Our target is a RelE/ParE family toxin from a Prevotellaceae type II toxin-antitoxin system: MELRWLPFASEQLRADMQYVVDNFGEITAKKSLRRILDKVNELRKNPDIGIWDKKFSSDGIKVRHLNIGPNMVFYLIDRYEVVVIAVMHCKQSSYVINRAIRYALKNFFES

Our starting binder is a nanobody: EVQLVESGGGLVQAGGSLRLSCVASGITGPTDWMAWYRQPPGNERDWVATIIDRIAVYADSVKGRFTVSRDNAKNTLYLQMNSLEPEDTATYYCWDPTRNIWGQGTLVTVSS

Modelled complex:
């Protein structure tokens, strides 16, 4: 399957990596980034490995996420592509996460 | 029209070096995140390296030999390849994950 990242998710990943650099150093950031990219790349062959997010899913749209260390990577499957829609931290409140995912889905469908 | 164009491929002896370029044209907005992939003859496309802002990560098979960099003023991504081995023979592609755009590729052949 093809893989792409919504601009929203790309910016979240970029900001997270900059935060890790600033607080934990570049070596830690490289390890974290490598881990995230490796796991997300598995979605090209195995798009169903993520945890199903029933509350964000509807007819014809399945939302899933991966847990990768402290990061939650949310994605959906659309026809022949996997689309990463958000990157969230596990310590963020459910309110913040839910709002971000709904924002990401709105932007995806309105694009 | 948004395009990625690779260049700098060619024939090189084992132990040699090449520098690949990927020029982005027609892109408005940031290219903070770019990647290099390669496809050996008759095989699947393999990840080589990724750069996000200033953070670069590499596949184990190329770490220490390859360096990714970019020039944001020129919208150009580079791959410096040193200590080339015959196993590095492949068509090299750049990829923009946010736009899901691939270049057409540039062939690198490493002879023993």
């Amino acid at each position: 399957m093809e893989l792409r990242w919504l601009p929203f998710a790309s910016e979240q990943l970029r900001a997270d990596m900059q935060y890790v650099v600033d607080n934990f150093g570049e070596i830690t950031a490289k390890k974290s980034l490598r881990r995230i990219l490796d796991k997300v790349n598995e979605l090209r062959k195995n798009p169903d490995i993520g945890i199903w997010d029933k509350k964000f899913s509807s007819d014809g749209i399945k939302v899933r996420h991966l847990n990768i260390g402290p990061n939650m990577v949310f994605y959906l499957i659309d026809r022949y592509e996997v689309v990463v829609i958000a990157v969230m931290h596990c310590k963020q409140s459910s309110y913040v996460i839910n709002r971000a995912i709904r924002y990401a889905l709105k932007n995806f469908f309105e694009s | 029209e948004v395009q990625l164009v690779e260049s700098g491929g060619g024939l090189v002896q084992a132990g040699g070096s090449l520098r690949l370029s990927c020029v982005a044209s027609g892109i408005t907005g940031p290219t903070d995140w770019m990647a290099w992939y390669r496809q050996p003859p008759g095989n699947e496309r393999d990840w080589v390296a990724t750069i996000i802002d200033r953070i670069a990560v590499y596949a184990d098979s190329v770490k220490g030999r390859f360096t990714v960099s970019r020039d944001n003023a020129k919208n150009t991504l580079y791959l410096q390849m040193n200590s080339l081995e015959p196993e590095d023979t492949a068509t090299y592609y750049c990829w923009d994950p946010t736009r899901n755009i691939w270049g057409q590729g540039t062939l690198v052949t490493v002879s023993s």

The site spans the target's early strand around Arg4 and Trp5 and its helices from Pro7 to Lys45, where hydrophobic residues such as Leu13, Leu33 and Leu37 lie among basic ones such as Arg14, Lys30 and Arg34. Numbering is sequential along each chain, not by an antibody scheme. Every structure here, and every gain, loss or tie, is a computational estimate rather than a measurement.

Each round edits the incumbent, the best binder so far, and is judged against it.

## Round 1: Asn100Phe

Computed for Asn100Phe: much weaker binding to the target. In the binder's CDR3, Asn100 rests against target Arg4. With phenylalanine, the complex cannot be placed reliably, so we have no new contacts to read. A bulky ring may suit this charged spot poorly. We keep the starting design.

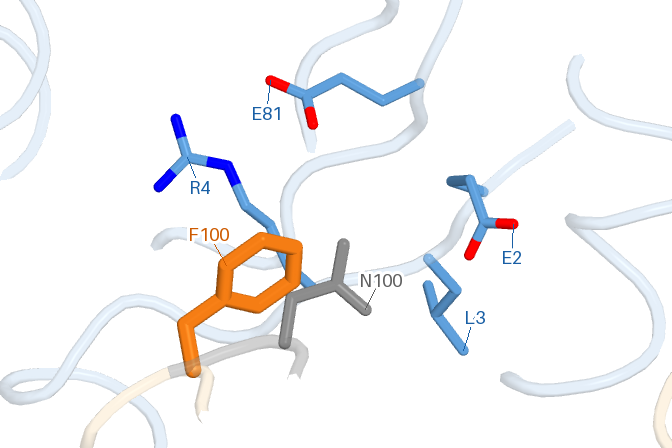
Asn100Phe near target Arg4 and Glu81, with the old side chain gray, the new one orange and target residues blue. Throughout, dashed lines are the polar contacts of just the one model drawn; the description keeps to bonds found in a majority of the models.

## Round 2: Tyr58Asp and Asn100Arg

With Tyr58Asp and Asn100Arg, predicted binding improves over the incumbent. In CDR2, Asp58 keeps tyrosine's backbone hydrogen bond to target Arg34 and adds a salt bridge, while binder Asp60 loses its own bridge to that arginine. Arg100 still lies against target Arg4, despite their like charges. In the framework, Asp46 gains a salt bridge to target Lys45. We cannot divide the credit between the edits, and both go forward.

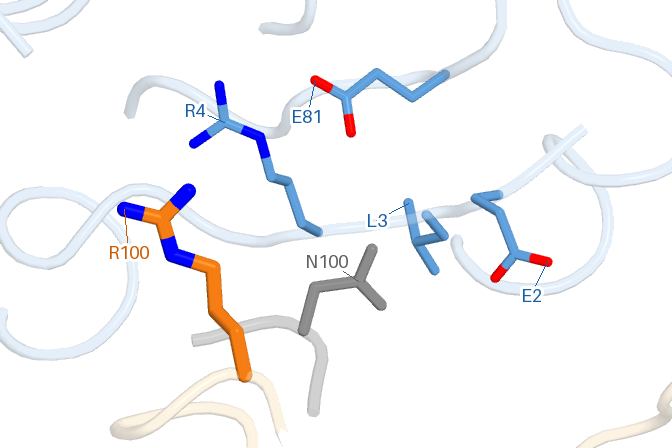
Asn100Arg with target Glu2, Leu3, Arg4 and Glu81.

## Round 3: Trp33Phe and Asp53Ile

As a variant of the incumbent, Trp33Phe with Asp53Ile is predicted to bind about equally well. In CDR1, phenylalanine covers target Trp5, Ser10 and Leu13, as tryptophan does. In CDR2, isoleucine trades a salt bridge to target Arg14 for nonpolar contact. The edits could both be neutral, or they could cancel. Neither is kept.

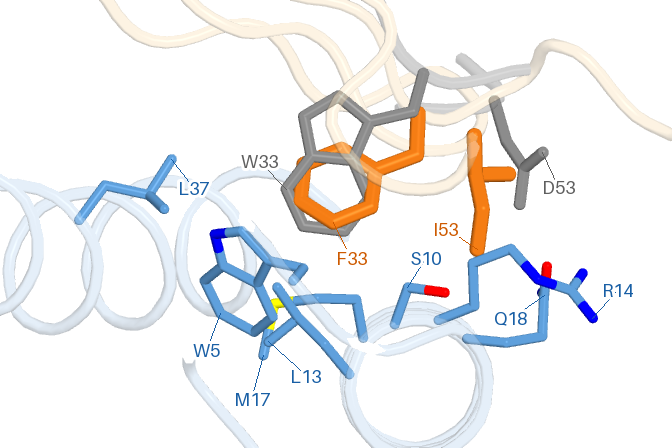
Trp33Phe and Asp53Ile with target Trp5, Ser10, Leu13 and Arg14.

## Round 4: Val57Asp and Asp58Glu

If we introduce Val57Asp and Asp58Glu, we see far looser predicted binding. Binder Val57 normally nestles against target Lys30, Leu33 and Arg34, but the variant yields no trustworthy arrangement. Putting a charge against a leucine may be costly, or the longer acid at 58 may misalign the bridge to Arg34. We discard both.

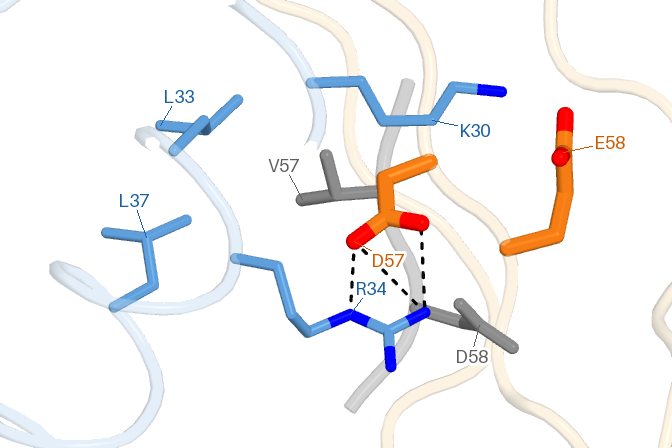
Val57Asp and Asp58Glu with target Lys30, Leu33 and Arg34.

## Round 5: Ala59Tyr

Once Ala59Tyr is in the sequence, predicted affinity is much lower. This CDR2 alanine only grazes target Asp38, and the far larger tyrosine merely brushes Asp38 and Arg34. Framework Tyr37 loses touch with target Arg44, but the contacts hardly explain so large a drop. Alanine stays.

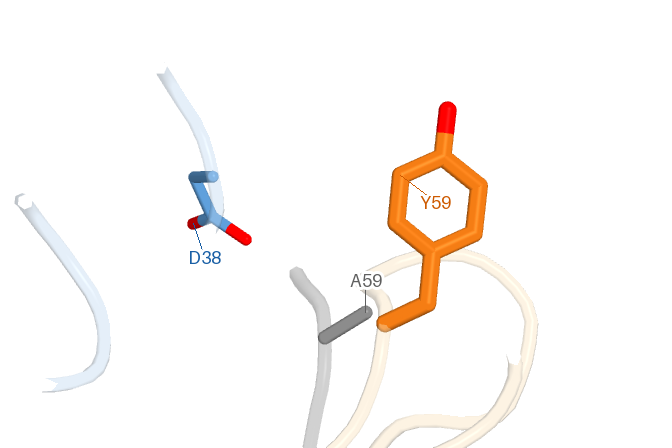
Ala59Tyr beside target Asp38.

## Round 6: Asp58Ile

Per the model, binding after Asp58Ile moves sharply downward. The backbone hydrogen bond to target Arg34 survives, but isoleucine cannot form the salt bridge. Framework Tyr37 and Trp47 also lose contact with target Arg44 and Asp38, respectively. This suggests that the acid matters, and we keep it.

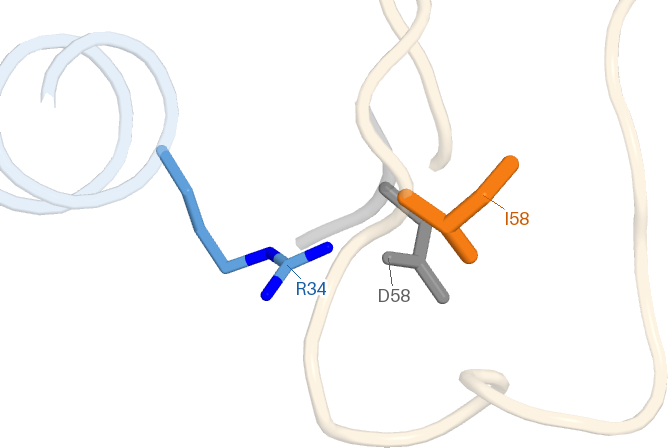
Asp58Ile beside target Arg34.

## Round 7: Val57Pro

Computed for Val57Pro: weaker binding to the target. Proline retains contact with target Leu33 and Arg34 but gives up Lys30. Its ring also constrains the backbone and removes an amide hydrogen, which may disturb this stretch of CDR2. Valine remains.

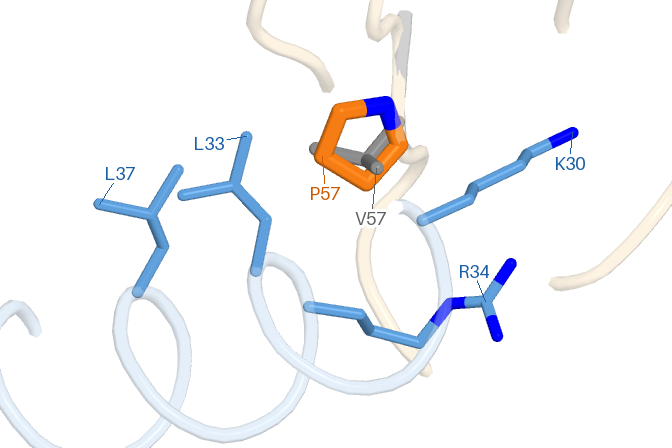
Val57Pro with target Lys30, Leu33 and Arg34.

## Round 8: Asp53Gly

With Asp53Gly, predicted binding deteriorates versus the incumbent. Aspartate pairs with target Arg14, whereas glycine has no side chain and makes no lasting contact. The missing salt bridge is a plausible cause, though added loop flexibility could contribute. The incumbent stands.

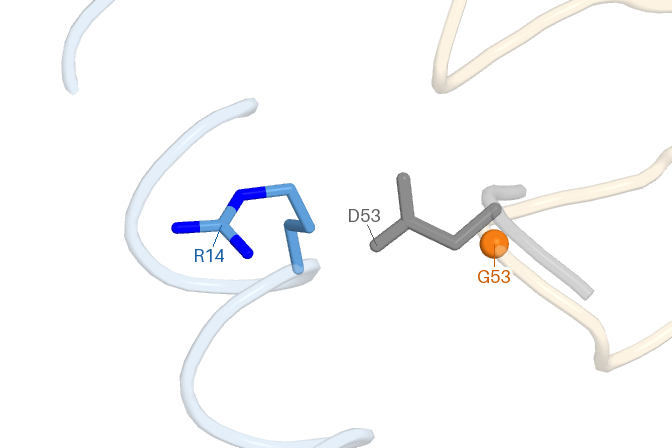
Asp53Gly beside target Arg14.

## Round 9: Trp33Phe

As a variant of the incumbent, Trp33Phe alone is a stronger predicted binder. The smaller ring still meets target Trp5, Ser10 and Leu13. Around it, binder Ile52 gains contact with Leu13, while binder Pro97 and Thr98 engage Trp5 by a backbone hydrogen bond and by packing. Perhaps less bulk lets these neighbors settle closer. We carry Phe33 forward, and can infer that Asp53Ile offset its benefit in round 3.

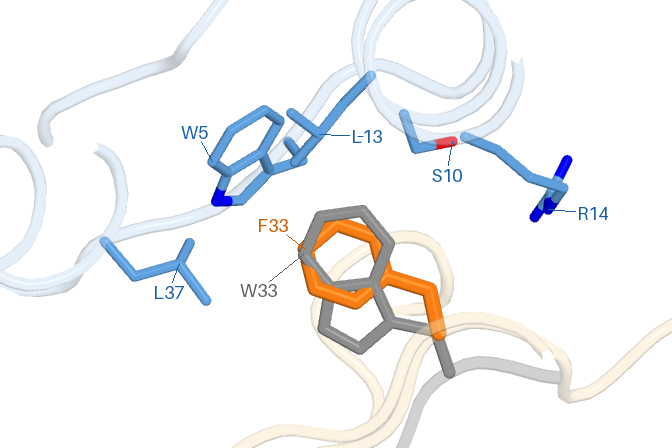
Trp33Phe with target Trp5, Ser10 and Leu13.

## Round 10: Val57Met

If we introduce Val57Met, the model gives much looser binding and no dependable structure for the complex. Methionine is hydrophobic too, but its long chain may not fit where compact valine meets target Lys30, Leu33 and Arg34. We leave it behind.

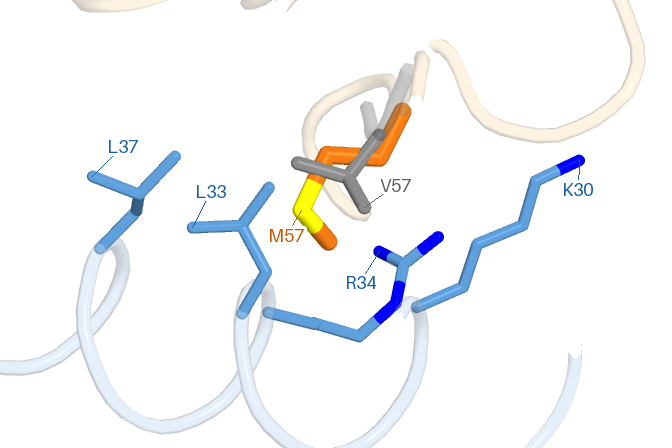
Val57Met with target Lys30, Leu33 and Arg34.

## Round 11: Asp32Ser

Once Asp32Ser is in the sequence, predicted affinity is essentially unchanged. In the incumbent, this CDR1 aspartate forms a salt bridge with target Arg14, which serine scarcely reaches. That bridge appears dispensable, perhaps because binder Asp53 already pairs with the same arginine. The edit is not adopted.

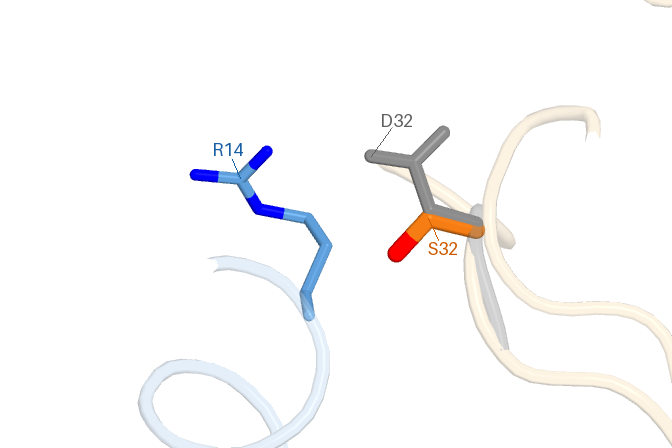
Asp32Ser beside target Arg14.

## Round 12: Val57Ser and Arg100Met

Per the model, binding after Val57Ser and Arg100Met falls steeply. Serine replaces packing on target Lys30 with a hydrogen bond to its backbone, and still touches Leu33 and Arg34. Methionine stays against target Arg4 without the like charge. Both sound helpful, yet binder Asp58 loses its bridge to Arg34, which binder Asp60 takes up, and framework Trp102 lets go of target Glu2. Either edit could be responsible, and neither is kept.

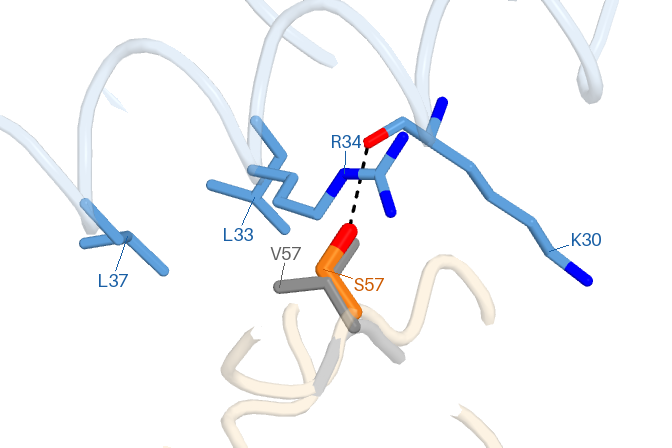
Val57Ser with target Lys30, Leu33 and Arg34.

## Round 13: Asp53Gly and Pro97Val

Computed for Asp53Gly with Pro97Val: roughly unaltered binding. Glycine again abandons target Arg14. In CDR3, valine still lies on target Trp5 but loses proline's backbone hydrogen bond to it. The contacts do not explain the tie. Valine may compensate, or Asp53 may matter less now that Phe33 is present. The incumbent stays.

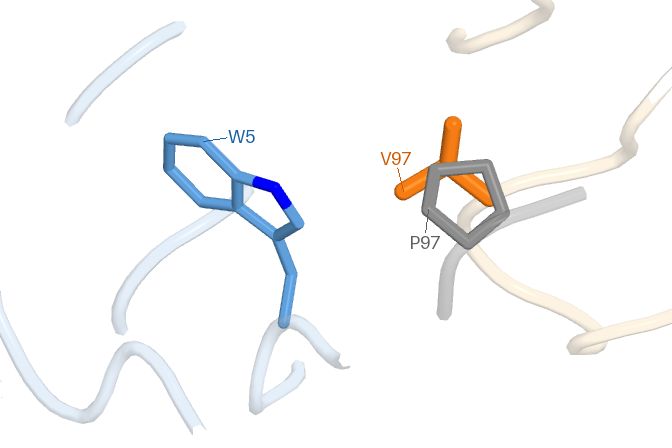
Pro97Val beside target Trp5.

## Round 14: Asp32Ile

With Asp32Ile, predicted binding improves over the incumbent. The salt bridge to target Arg14 gives way to packing against it. Arginine has a hydrocarbon stem as well as a charged tip, and isoleucine may cover that stem, which serine could hardly do. Binder Lys63 also no longer sits near the like-charged target Arg34. Ile32 goes forward.

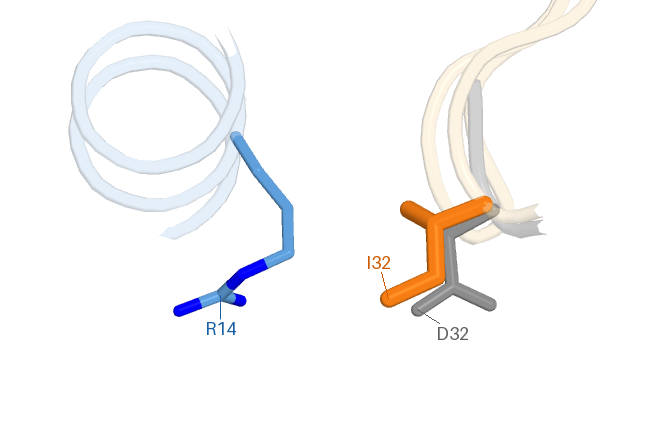
Asp32Ile beside target Arg14.

## Round 15: Ile52Leu

As a variant of the incumbent, Ile52Leu is predicted to be about as effective. This CDR2 leucine keeps target Leu13, Arg14 and Leu33 and also reaches Met17. The patch seems to accept either branching pattern, and the added contact brings no evident gain. We keep isoleucine.

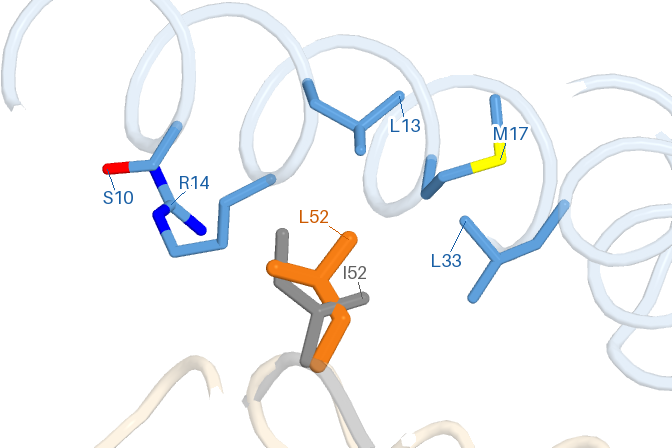
Ile52Leu with target Leu13, Arg14, Met17 and Leu33.

## Round 16: Phe33Tyr and Ile55Val

If we introduce Phe33Tyr and Ile55Val, we see looser predicted binding. Tyrosine keeps the packing on target Trp5 and Ser10 and adds a hydrogen bond to Trp5. In CDR2, the shorter valine holds target Lys30 and Leu33 and picks up Ala29, but loses Met17 and Val21. Lost hydrophobic cover could be the cost, as could burying a hydroxyl. Both edits are dropped.

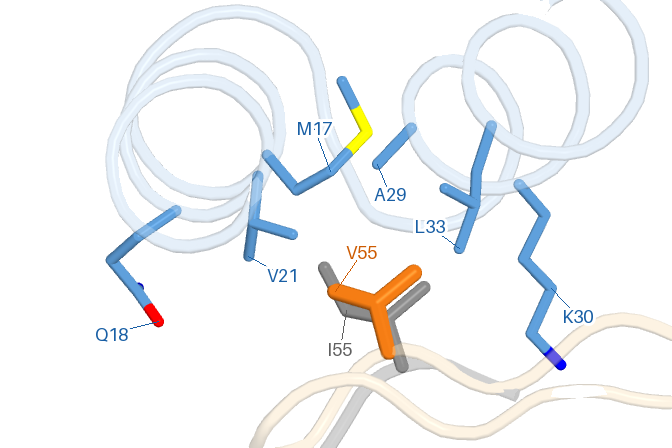
Ile55Val with target Met17, Val21, Ala29, Lys30 and Leu33.

## Round 17: Ile55Leu

Once Ile55Leu is in the sequence, predicted affinity is about the same. Leucine preserves the contacts with target Met17, Val21, Lys30 and Leu33, and extends to Glu26 and Ala29. Covering the hydrophobic patch may be enough, with little to gain at its rim. Isoleucine stays.

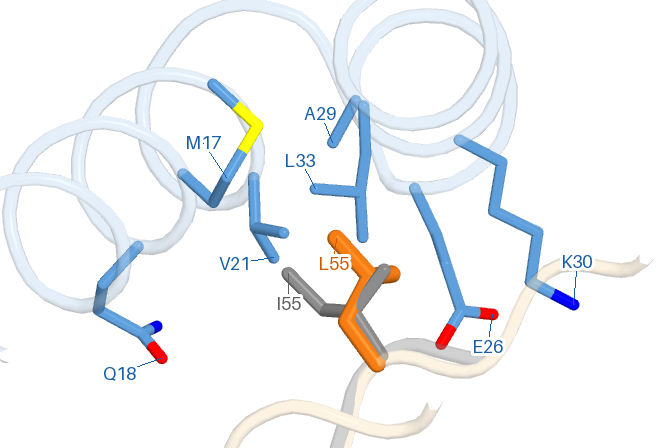
Ile55Leu with target Met17, Val21, Glu26, Ala29, Lys30 and Leu33.

## Round 18: Asp58Gln

Per the model, binding after Asp58Gln moves downward. Glutamine keeps the backbone hydrogen bond to target Arg34 but loses the salt bridge, and framework contacts with target Asp38, Arg44 and Lys45 drop away. As with isoleucine here, the missing charge is a likely cause, and polarity alone does not replace it. Aspartate remains.

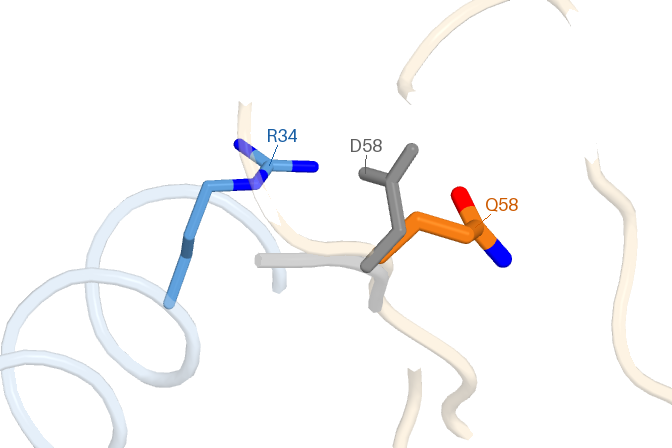
Asp58Gln beside target Arg34.

## Round 19: Val57Ile

Computed for Val57Ile: weaker binding to the target. Isoleucine keeps target Lys30, Leu33 and Arg34 and adds Leu37, while framework Arg45 loses its backbone hydrogen bond to target Arg44. Even one extra carbon may nudge the binder out of position. We keep valine.

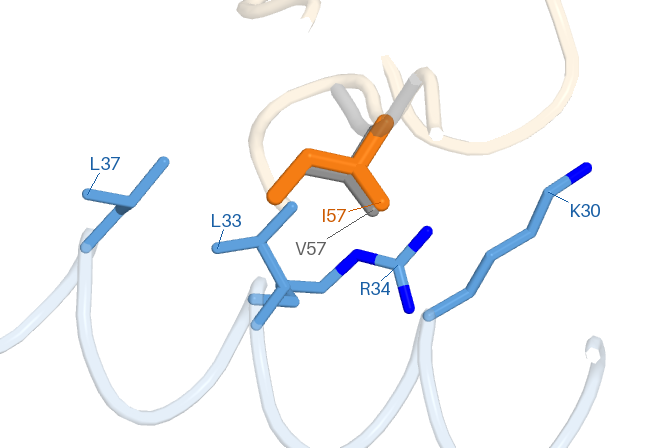
Val57Ile with target Lys30, Leu33, Arg34 and Leu37.

## The overall best

The best design is the incumbent from round 14, carrying Asp32Ile, Trp33Phe, Tyr58Asp and Asn100Arg. It is predicted to bind far better than the start, with a confidently modelled interface.

Here is its sequence: EVQLVESGGGLVQAGGSLRLSCVASGITGPTIFMAWYRQPPGNERDWVATIIDRIAVDADSVKGRFTVSRDNAKNTLYLQMNSLEPEDTATYYCWDPTRRIWGQGTLVTVSS

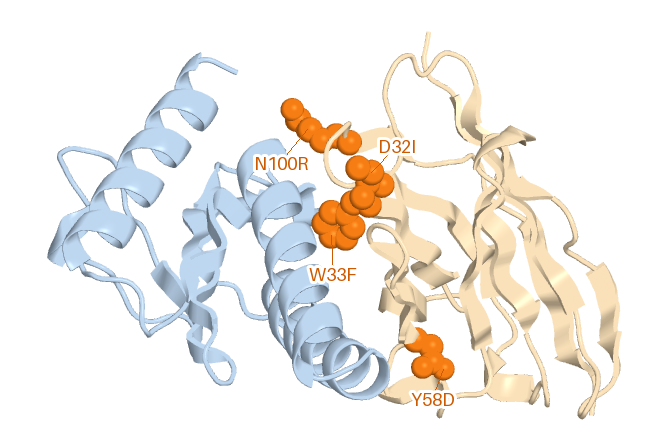
The final complex, with the target pale blue, the binder pale orange and side chains that differ from the start as orange spheres.

So what does this target want? The predictions favor closely fitted hydrophobic side chains on its helices. Binder position 57, against target Lys30, Leu33 and Arg34, is the most demanding: every variant replacing valine fares worse. Position 33, against target Trp5 and Ser10, prefers phenylalanine to tryptophan. Positions 52 and 55, over target Leu13, Met17, Val21 and Leu33, accept isoleucine or leucine.

The predictions also favor treating each target arginine individually. Arg34 wants aspartate at binder position 58. Arg14 suits isoleucine at 32 alongside aspartate at 53, though the evidence for that acid is mixed. Binder Arg100 sits near target Arg4 and forms a salt bridge with target Glu81 in the final model, but its contribution is never isolated.

Supporting these, binder Trp95, Pro97 and Trp102 hydrogen-bond along the target's early strand, while framework Tyr37, Arg45, Asp46 and Trp47 hold the helix from target Leu37 to Lys45. The predictions argue against resizing position 57, removing the charge at 58, or placing tyrosine at 59 or phenylalanine at 100. Above all, they favor fit over simply adding contacts.